A surface that mixes greasy and charged groups poses an awkward chemical problem: a binder has to cover the hydrophobic side chains without stranding nearby charges away from water. The site on this target, a UspA domain-containing protein from Caldisericota, was such a surface, with leucines, isoleucines and aromatic rings lying among glutamates and lysines on helices, strands and loops.

Target sequence: MFKVIILSYDFSKFSEMAIPYVKEFRNFGTEKVILVTALEYEGLSARLVSRSVELSEYKENTIKRLEPVKKEFEEVGLDVGVFVEYGIASEIIVKEAIEEKAGLIIMGALGSGLASNLLGSTVQNVLKISPVPVFIVPAK

Starting binder, a nanobody: DVQLVESGGGLVQPGGSLRLSCAASESFFRGFMMAWYRQGPGEQRELVAVITASGEAGYADSVKGRFTISRDNAKNMVYLLMSNLRPEDTAVYYCNRLGSEPWGQGTQVTVSS

A model of the two together, with the target as the first chain:
């Protein structure tokens, strides 16, 4: 059931706190984890295309920044996929879960850029549309 | 396994207009930033226009004011309305998710006097 799982990872300490839980799923038959990172655009659309080289480099650099996490999962015997795209985080996470036939999505309760003790907006939106169980790692 | 198809290209005179279309599967389209690229003869592919999932658009300086990117999320379509076309706009035009592969076959736009 949990052969393939999704880890939503945004480089916050909250997504980092999920890493040990992903490793524990190796003990429950997980064979592959897919790291999913949605990149946000700063909302300056008039400058989007004039900065197109920077956007491509940002995606490439993000993939490189995921390498330590990828290696950490590989060390415990997990196969690791990486999916980094620009767009709405919740849509991207759920789309990748469907495409990869993942049985579980793992997320931190909060994300980067939030100063709240409530569930992050990405988590709330994923819960509304996910076709699979969502494992939420608490902030505390 | 066809994720997107570009269409609407053709031969047009300088100053003319064309509307390009990109039909995508829902899984390729939904929630993603989409873009139009072009590749002229002997040139590298370049980003022309981009549109966010919510419809906010951005343009290369060379086409700003002449091209309009839009999307229809209900139909999984992206469009590029090109007006006041110039010979230097001659290229194969490609639709894709921003910075992604694979590429479709594209649609040829030829602007000649």
């Amino acid at each position: 059931m949990f052969k393939v799982i999704i880890l939503s990872y945004d480089f916050s300490k909250f997504s980092e706190m999920a890493i040990p839980y992903v490793k524990e799923f190796r003990n429950f038959g997980t064979e592959k984890v897919i790291l999913v990172t949605a990149l946000e655009y700063e909302g300056l659309s008039a400058r989007l295309v004039s900065r197109s080289v920077e956007l491509s480099e940002y995606k490439e650099n993000t993939i490189k920044r995921l390498e330590p996490v990828k290696k950490e999962f590989e060390e415990v015997g997990l196969d690791v996929g990486v999916f980094v795209e620009y767009g709405i985080a919740s849509e991207i996470i759920v789309k990748e879960a469907i495409e990869e036939k993942a049985g579980l999505i793992i997320m931190g309760a909060l994300g980067s850029g939030l100063a709240s003790n409530l569930l992050g907006s990405t988590v709330q939106n994923v819960l509304k549309i996910s076709p699979v169980p969502v494992f939420i790692v608490p902030a505390k | 396994d066809v994720q997107l198809v570009e269409s609407g290209g053709g031969l047009v005179q300088p100053g003319g207009s064309l509307r390009l279309s990109c039909a995508a599967s829902e899984s390729f389209f939904r929630g993603f930033m989409m873009a139009w690229y072009r590749q002229g003869p002997g040139e590298q592919r370049e980003l022309v226009a981009v549109i966010t999932a919510s419809g906010e658009a951005g343009y290369a300086d060379s086409v700003k004011g002449r091209f309009t990117i839009s999307r229809d999320n209900a139909k999984n379509m992206v469009y590029l309305l090109m007006s006041n076309l110039r010979p230097e706009d001659t290229a194969v035009y490609y639709c894709n998710r921003l910075g992604s592969e694979p590429w479709g076959q594209g649609t040829q736009v030829t602007v000649s006097s």

Residues are numbered sequentially along each chain, not by an antibody scheme. Every structure and outcome here was computed, and nothing was measured in a laboratory. Each round made one or two replacements in the best design so far and was compared with it.

## Round 1: Ala57Thr

Ala57Thr, in the binder's CDR2, was predicted to be harmless. Alanine had only grazed target Ser45 and Ala46, and threonine found no steady partner. A backbone hydrogen bond between binder Met33 and target Tyr86 also disappeared, at no evident cost. With nothing gained, the starting design stayed.

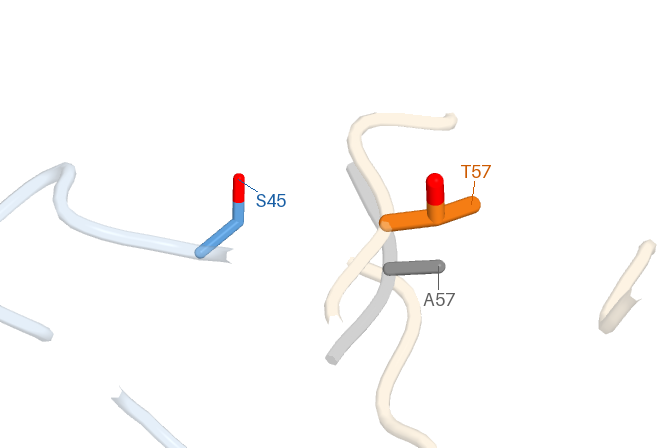
Ala57Thr near target Ser45, with the old side chain gray, the new one orange and target residues blue, as in all the close-ups. Each close-up shows one of several predicted models, with close polar atoms joined by dashes; only those that persist from model to model count as bonds in the text.

## Round 2: Arg97Asp

With Arg97Asp in CDR3, predicted affinity fell. Arginine had formed a salt bridge with target Glu85, whereas the aspartate variant could not be placed on the target with confidence. Facing one carboxylate with another probably turned attraction into repulsion. Arg97 was retained.

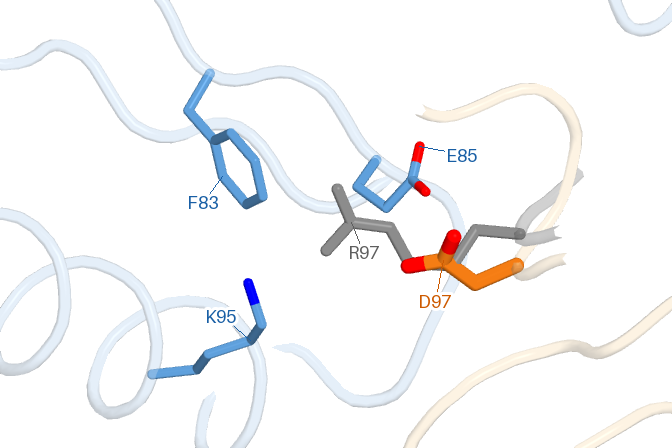
Arg97Asp with target Phe83, Glu85 and Lys95.

## Round 3: Ser54Arg

Ser54Arg, in CDR2, ranked better and was carried forward. Serine had made no lasting contact, while the longer arginine just reached target Glu42 and Ile88. A positive charge near the glutamate may have helped, although such faint contacts explain the gain only in part.

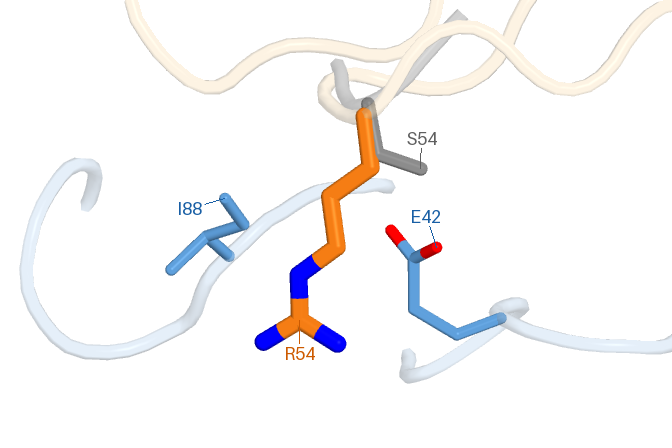
Ser54Arg with target Glu42 and Ile88.

## Round 4: Gly31Leu

Gly31Leu, in CDR1, was predicted to diminish binding. Glycine had made a backbone-to-backbone hydrogen bond with target Ile88. Leucine lacked that bond and lay against target Glu91 and Lys95. Elsewhere, binder Met33 lost its backbone bond to Tyr86, while binder Phe28 and Arg97 gained packing against Lys95 and Glu85, respectively. A bulky side chain seemed to change how the loop sat, and glycine was kept.

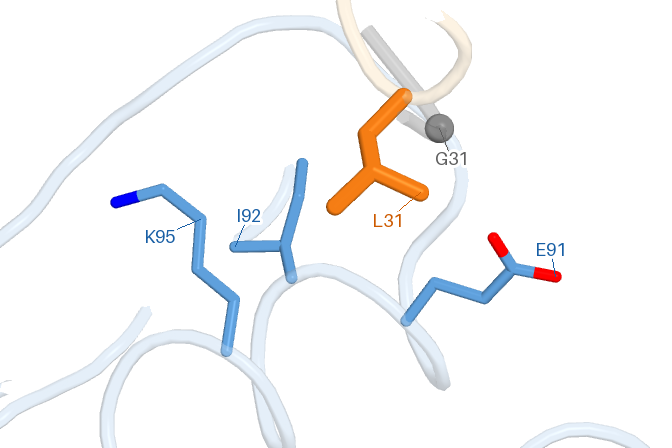
Gly31Leu with target Glu91, Ile92 and Lys95.

## Round 5: Thr52Ile

The CDR2 replacement Thr52Ile ranked far worse and was discarded. Threonine had merely brushed target Glu42, and isoleucine left no reliable model of the complex. Losing the hydroxyl or adding bulk may have unsettled the loop, but the contacts did not account for so large a drop.

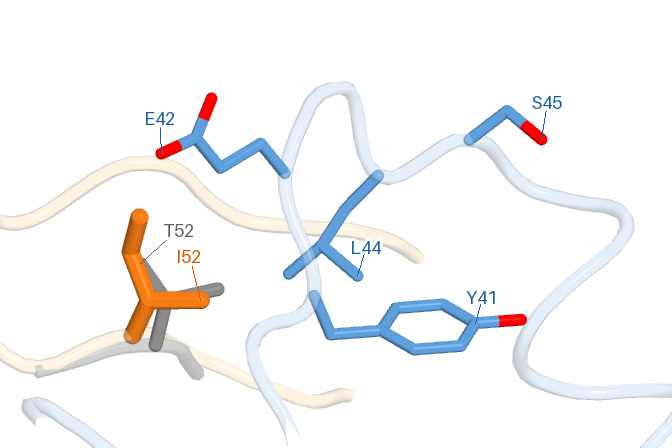
Thr52Ile with target Tyr41, Glu42, Leu44 and Ser45.

## Round 6: Met33Phe

Predicted affinity rose with Met33Phe in CDR1. Methionine had rested against target Tyr41 and Tyr86. Phenylalanine packed against Tyr86 and Gly87 and preserved the backbone hydrogen bond to Tyr86. A rigid, flat ring plausibly fitted beside the tyrosine and over the exposed glycine backbone better than a flexible chain. Phe33 joined the best design so far.

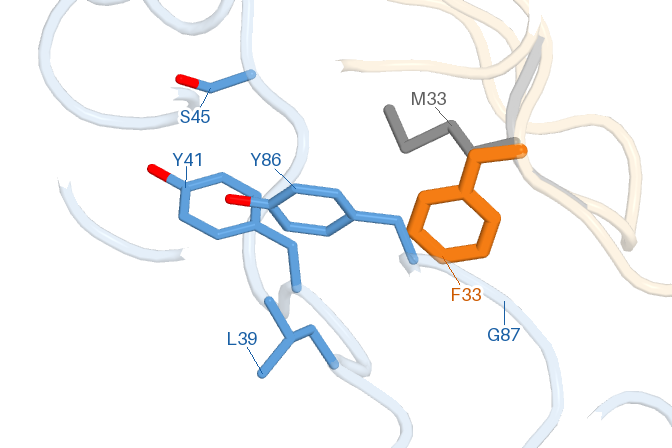
Met33Phe with target Leu39, Tyr41, Ser45, Tyr86 and Gly87.

## Round 7: Phe32Glu and Phe33Leu

Together, Phe32Glu and Phe33Leu in CDR1 were predicted to be very harmful. Phe32 had covered target Phe83, Glu85, Ile92 and Lys95, but glutamate only skimmed Glu85, Tyr86 and Gly87. Leu33 packed against Tyr41 and Tyr86 without the backbone bond that Phe33 had made.

New contacts from binder Thr52 to target Tyr41 and from the binder's Leu98 backbone to target Lys59 did not compensate. Lost ring packing and an acid near Glu85 were both plausible causes, though the two replacements could not be judged separately. Neither was kept.

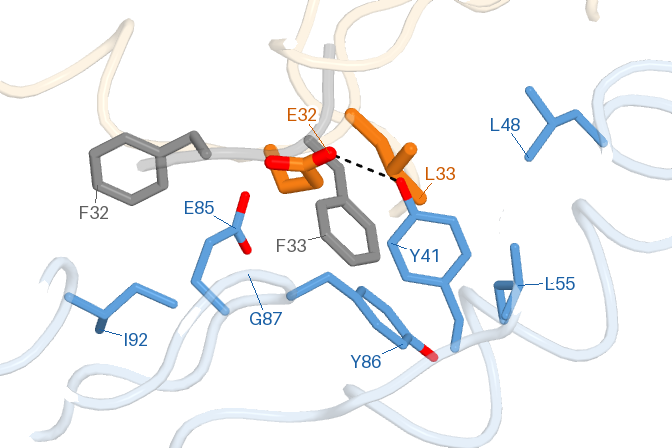
Phe32Glu and Phe33Leu with target Tyr41, Leu48, Leu55, Glu85, Tyr86, Gly87 and Ile92.

## Round 8: Ala57Glu

Ala57Glu ranked about the same as the best design so far and was not adopted. Neither residue held a steady contact with the target, although binder Ser27 picked up a hydrogen bond to target Glu99. As in round 1, this CDR2 position appeared too peripheral to matter much.

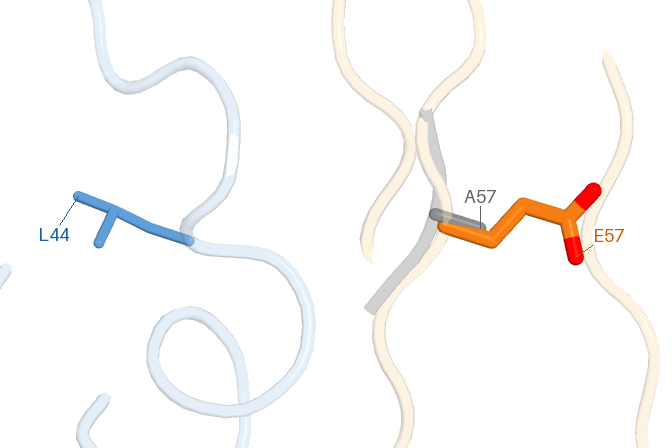
Ala57Glu near target Leu44.

## Round 9: Gly99Val

Gly99Val, in CDR3, was predicted to boost binding. Glycine had offered only a backbone hydrogen bond to target Lys59. Valine kept it and added packing against Leu55, Ser56, Lys59 and Tyr86. The small branched side chain probably filled vacant space between the target's helix and strand, so Val99 went forward.

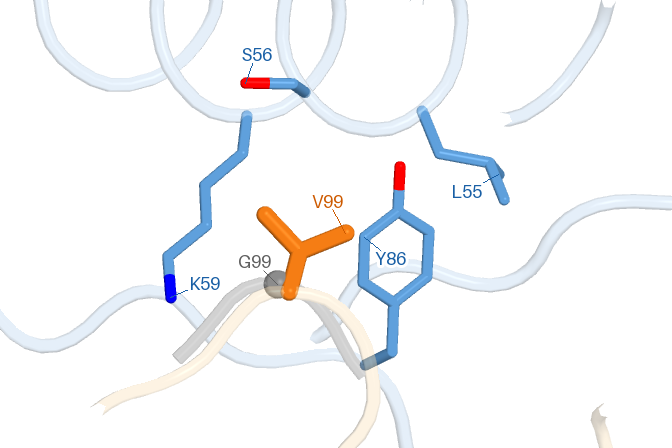
Gly99Val with target Leu55, Ser56, Lys59 and Tyr86.

## Round 10: Phe32Gly

The design carrying Phe32Gly ranked worse and was dropped. The ring's packing against target Phe83, Glu85, Ile92 and Lys95 gave way to faint contact with Tyr86 and Gly87, and binder Ser100 lost its hydrogen bond to Glu85. This single replacement suggested that the ring itself mattered, consistent with round 7.

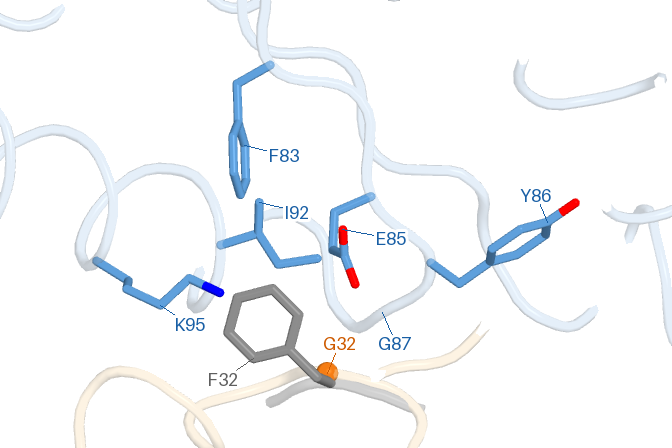
Phe32Gly with target Phe83, Glu85, Tyr86, Gly87, Ile92 and Lys95.

## Round 11: Arg30Thr

Arg30Thr, in CDR1, left predicted affinity essentially unchanged. Arginine had lain against target Glu91 and formed a salt bridge with it, while threonine leaned on Lys95. The bridge was apparently dispensable, perhaps because water competes well for charges at the edge of an interface. Arg30 stayed in place.

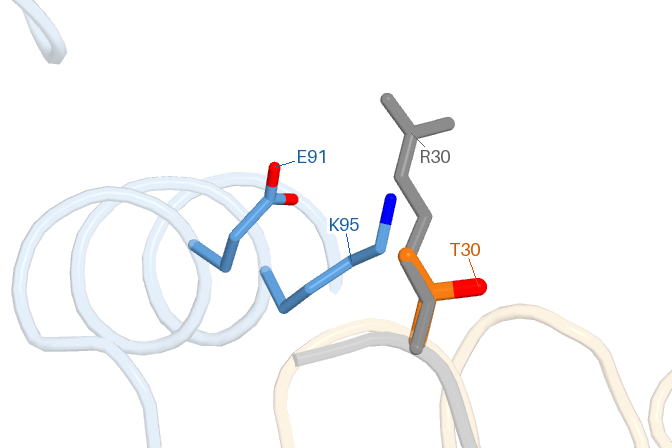
Arg30Thr with target Glu91 and Lys95.

## Round 12: Val50Ser

For Val50Ser in CDR2, the predicted effect was neutral. Valine had packed against target Leu48, and serine made only glancing contact with Val49. This hydrophobic contact seemed to contribute little, but removing it brought no benefit, so valine remained.

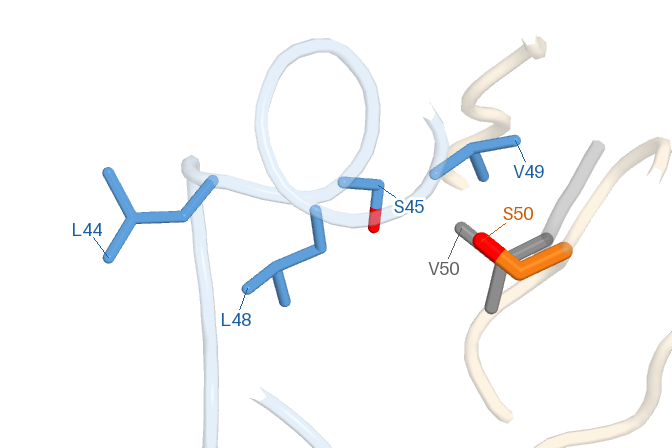
Val50Ser with target Leu44, Ser45, Leu48 and Val49.

## Round 13: Ser27Arg

Ser27Arg, in CDR1, ranked neither better nor worse. Serine had been in light contact with target Lys95 and Glu99, and arginine formed a salt bridge with Glu99. Echoing round 11, an ion pair with this helix appeared to be worth little. The replacement was left out.

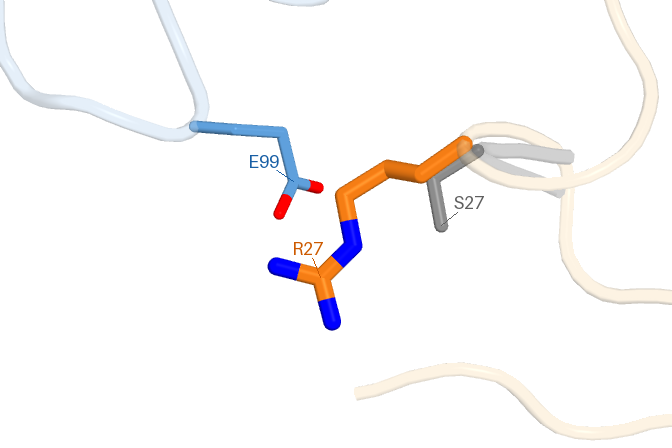
Ser27Arg with target Glu99.

## Round 14: Gly31Ile and Leu98Met

Predicted affinity fell steeply when Gly31Ile in CDR1 was combined with Leu98Met in CDR3. Isoleucine preserved glycine's backbone bond to target Ile88 and added packing against Glu91, Ile92 and Lys95. Methionine kept leucine's contacts with Leu55 and Tyr86 and gained a backbone bond to Lys59.

However, binder Val99 lost its packing against Leu55, Lys59 and Tyr86, and binder Glu26 came close to the like charge of target Glu99. Binder Phe28 and Arg97 gained the same contacts as in round 4, hinting that bulk at position 31 again shifted the fit, though methionine may also have contributed. Both replacements were discarded.

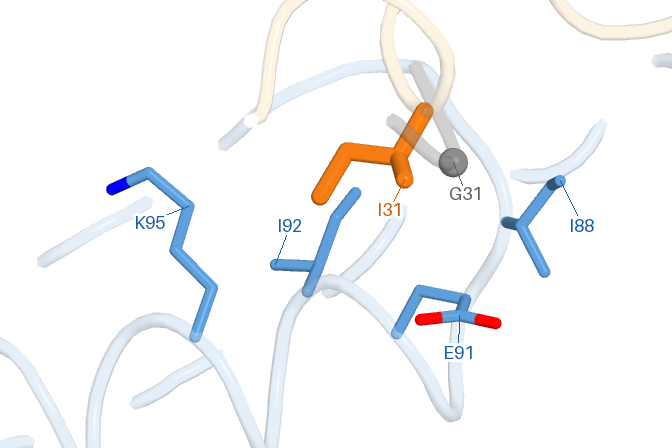
Gly31Ile with target Ile88, Glu91, Ile92 and Lys95.

## Round 15: Arg30Ser and Glu56Gly

The pair Arg30Ser in CDR1 and Glu56Gly in CDR2 was predicted to be helpful and was kept. Serine traded arginine's packing and salt bridge with target Glu91 for a hydrogen bond, and the binder's Gly31 backbone also bonded to Glu91. Gly56 lightly touched target Ser45, where glutamate had had no steady partner. Meanwhile, binder Leu47 lost its packing against target Ser52, and binder Leu98 and Val99 lost theirs against Leu55.

A closer approach to Glu91 or the removal of an acid could have helped, but neither replacement was tested alone.

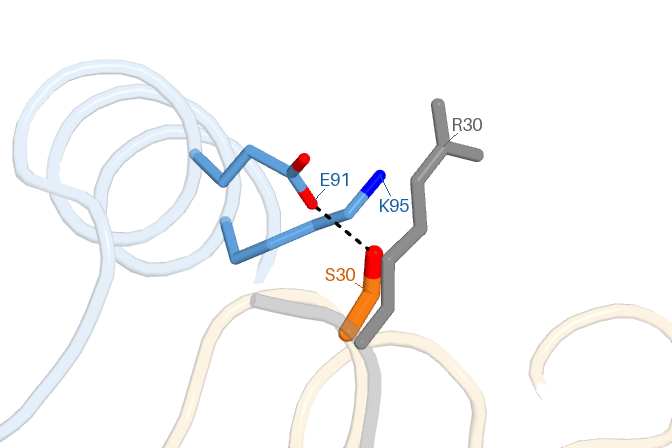
Arg30Ser with target Glu91 and Lys95.

## What the predictions favor

The best design overall carried Arg30Ser, Met33Phe, Ser54Arg, Glu56Gly and Gly99Val. It ranked far better than the start, and its interface was modelled with confidence.

Final sequence: DVQLVESGGGLVQPGGSLRLSCAASESFFSGFFMAWYRQGPGEQRELVAVITARGGAGYADSVKGRFTISRDNAKNMVYLLMSNLRPEDTAVYYCNRLVSEPWGQGTQVTVSS

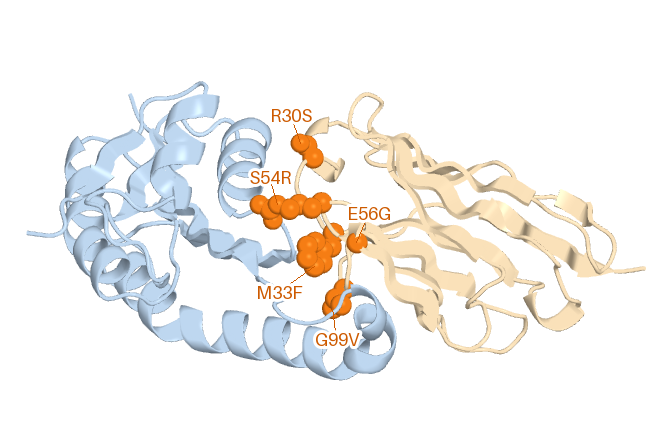
The whole final complex, with the target pale blue, the binder pale orange and side chains that differ from the start as orange spheres.

The predictions favored a CDR1 core of glycine at 31 and aromatic rings at 32 and 33. The backbones of Gly31 and Phe33 bonded to target Ile88 and Tyr86, Phe32 covered Phe83, Glu85 and Ile92, and Phe33 lay against Tyr41, Tyr86 and Gly87. In CDR3, they favored a positive Arg97 opposite target Glu85 and a compact hydrophobic Val99 against Ser56 and Lys59. In CDR2, they favored threonine at 52 and arginine at 54, near target Ile88. Ser30 and Gly56 were supported only as a pair.

Binder positions 27, 50 and 57 tolerated the replacements tried, and salt bridges to target Glu91 and Glu99 offered no clear advantage. The predictions argued against bulk at 31, loss of the ring at 32, isoleucine at 52 and an acid at 97.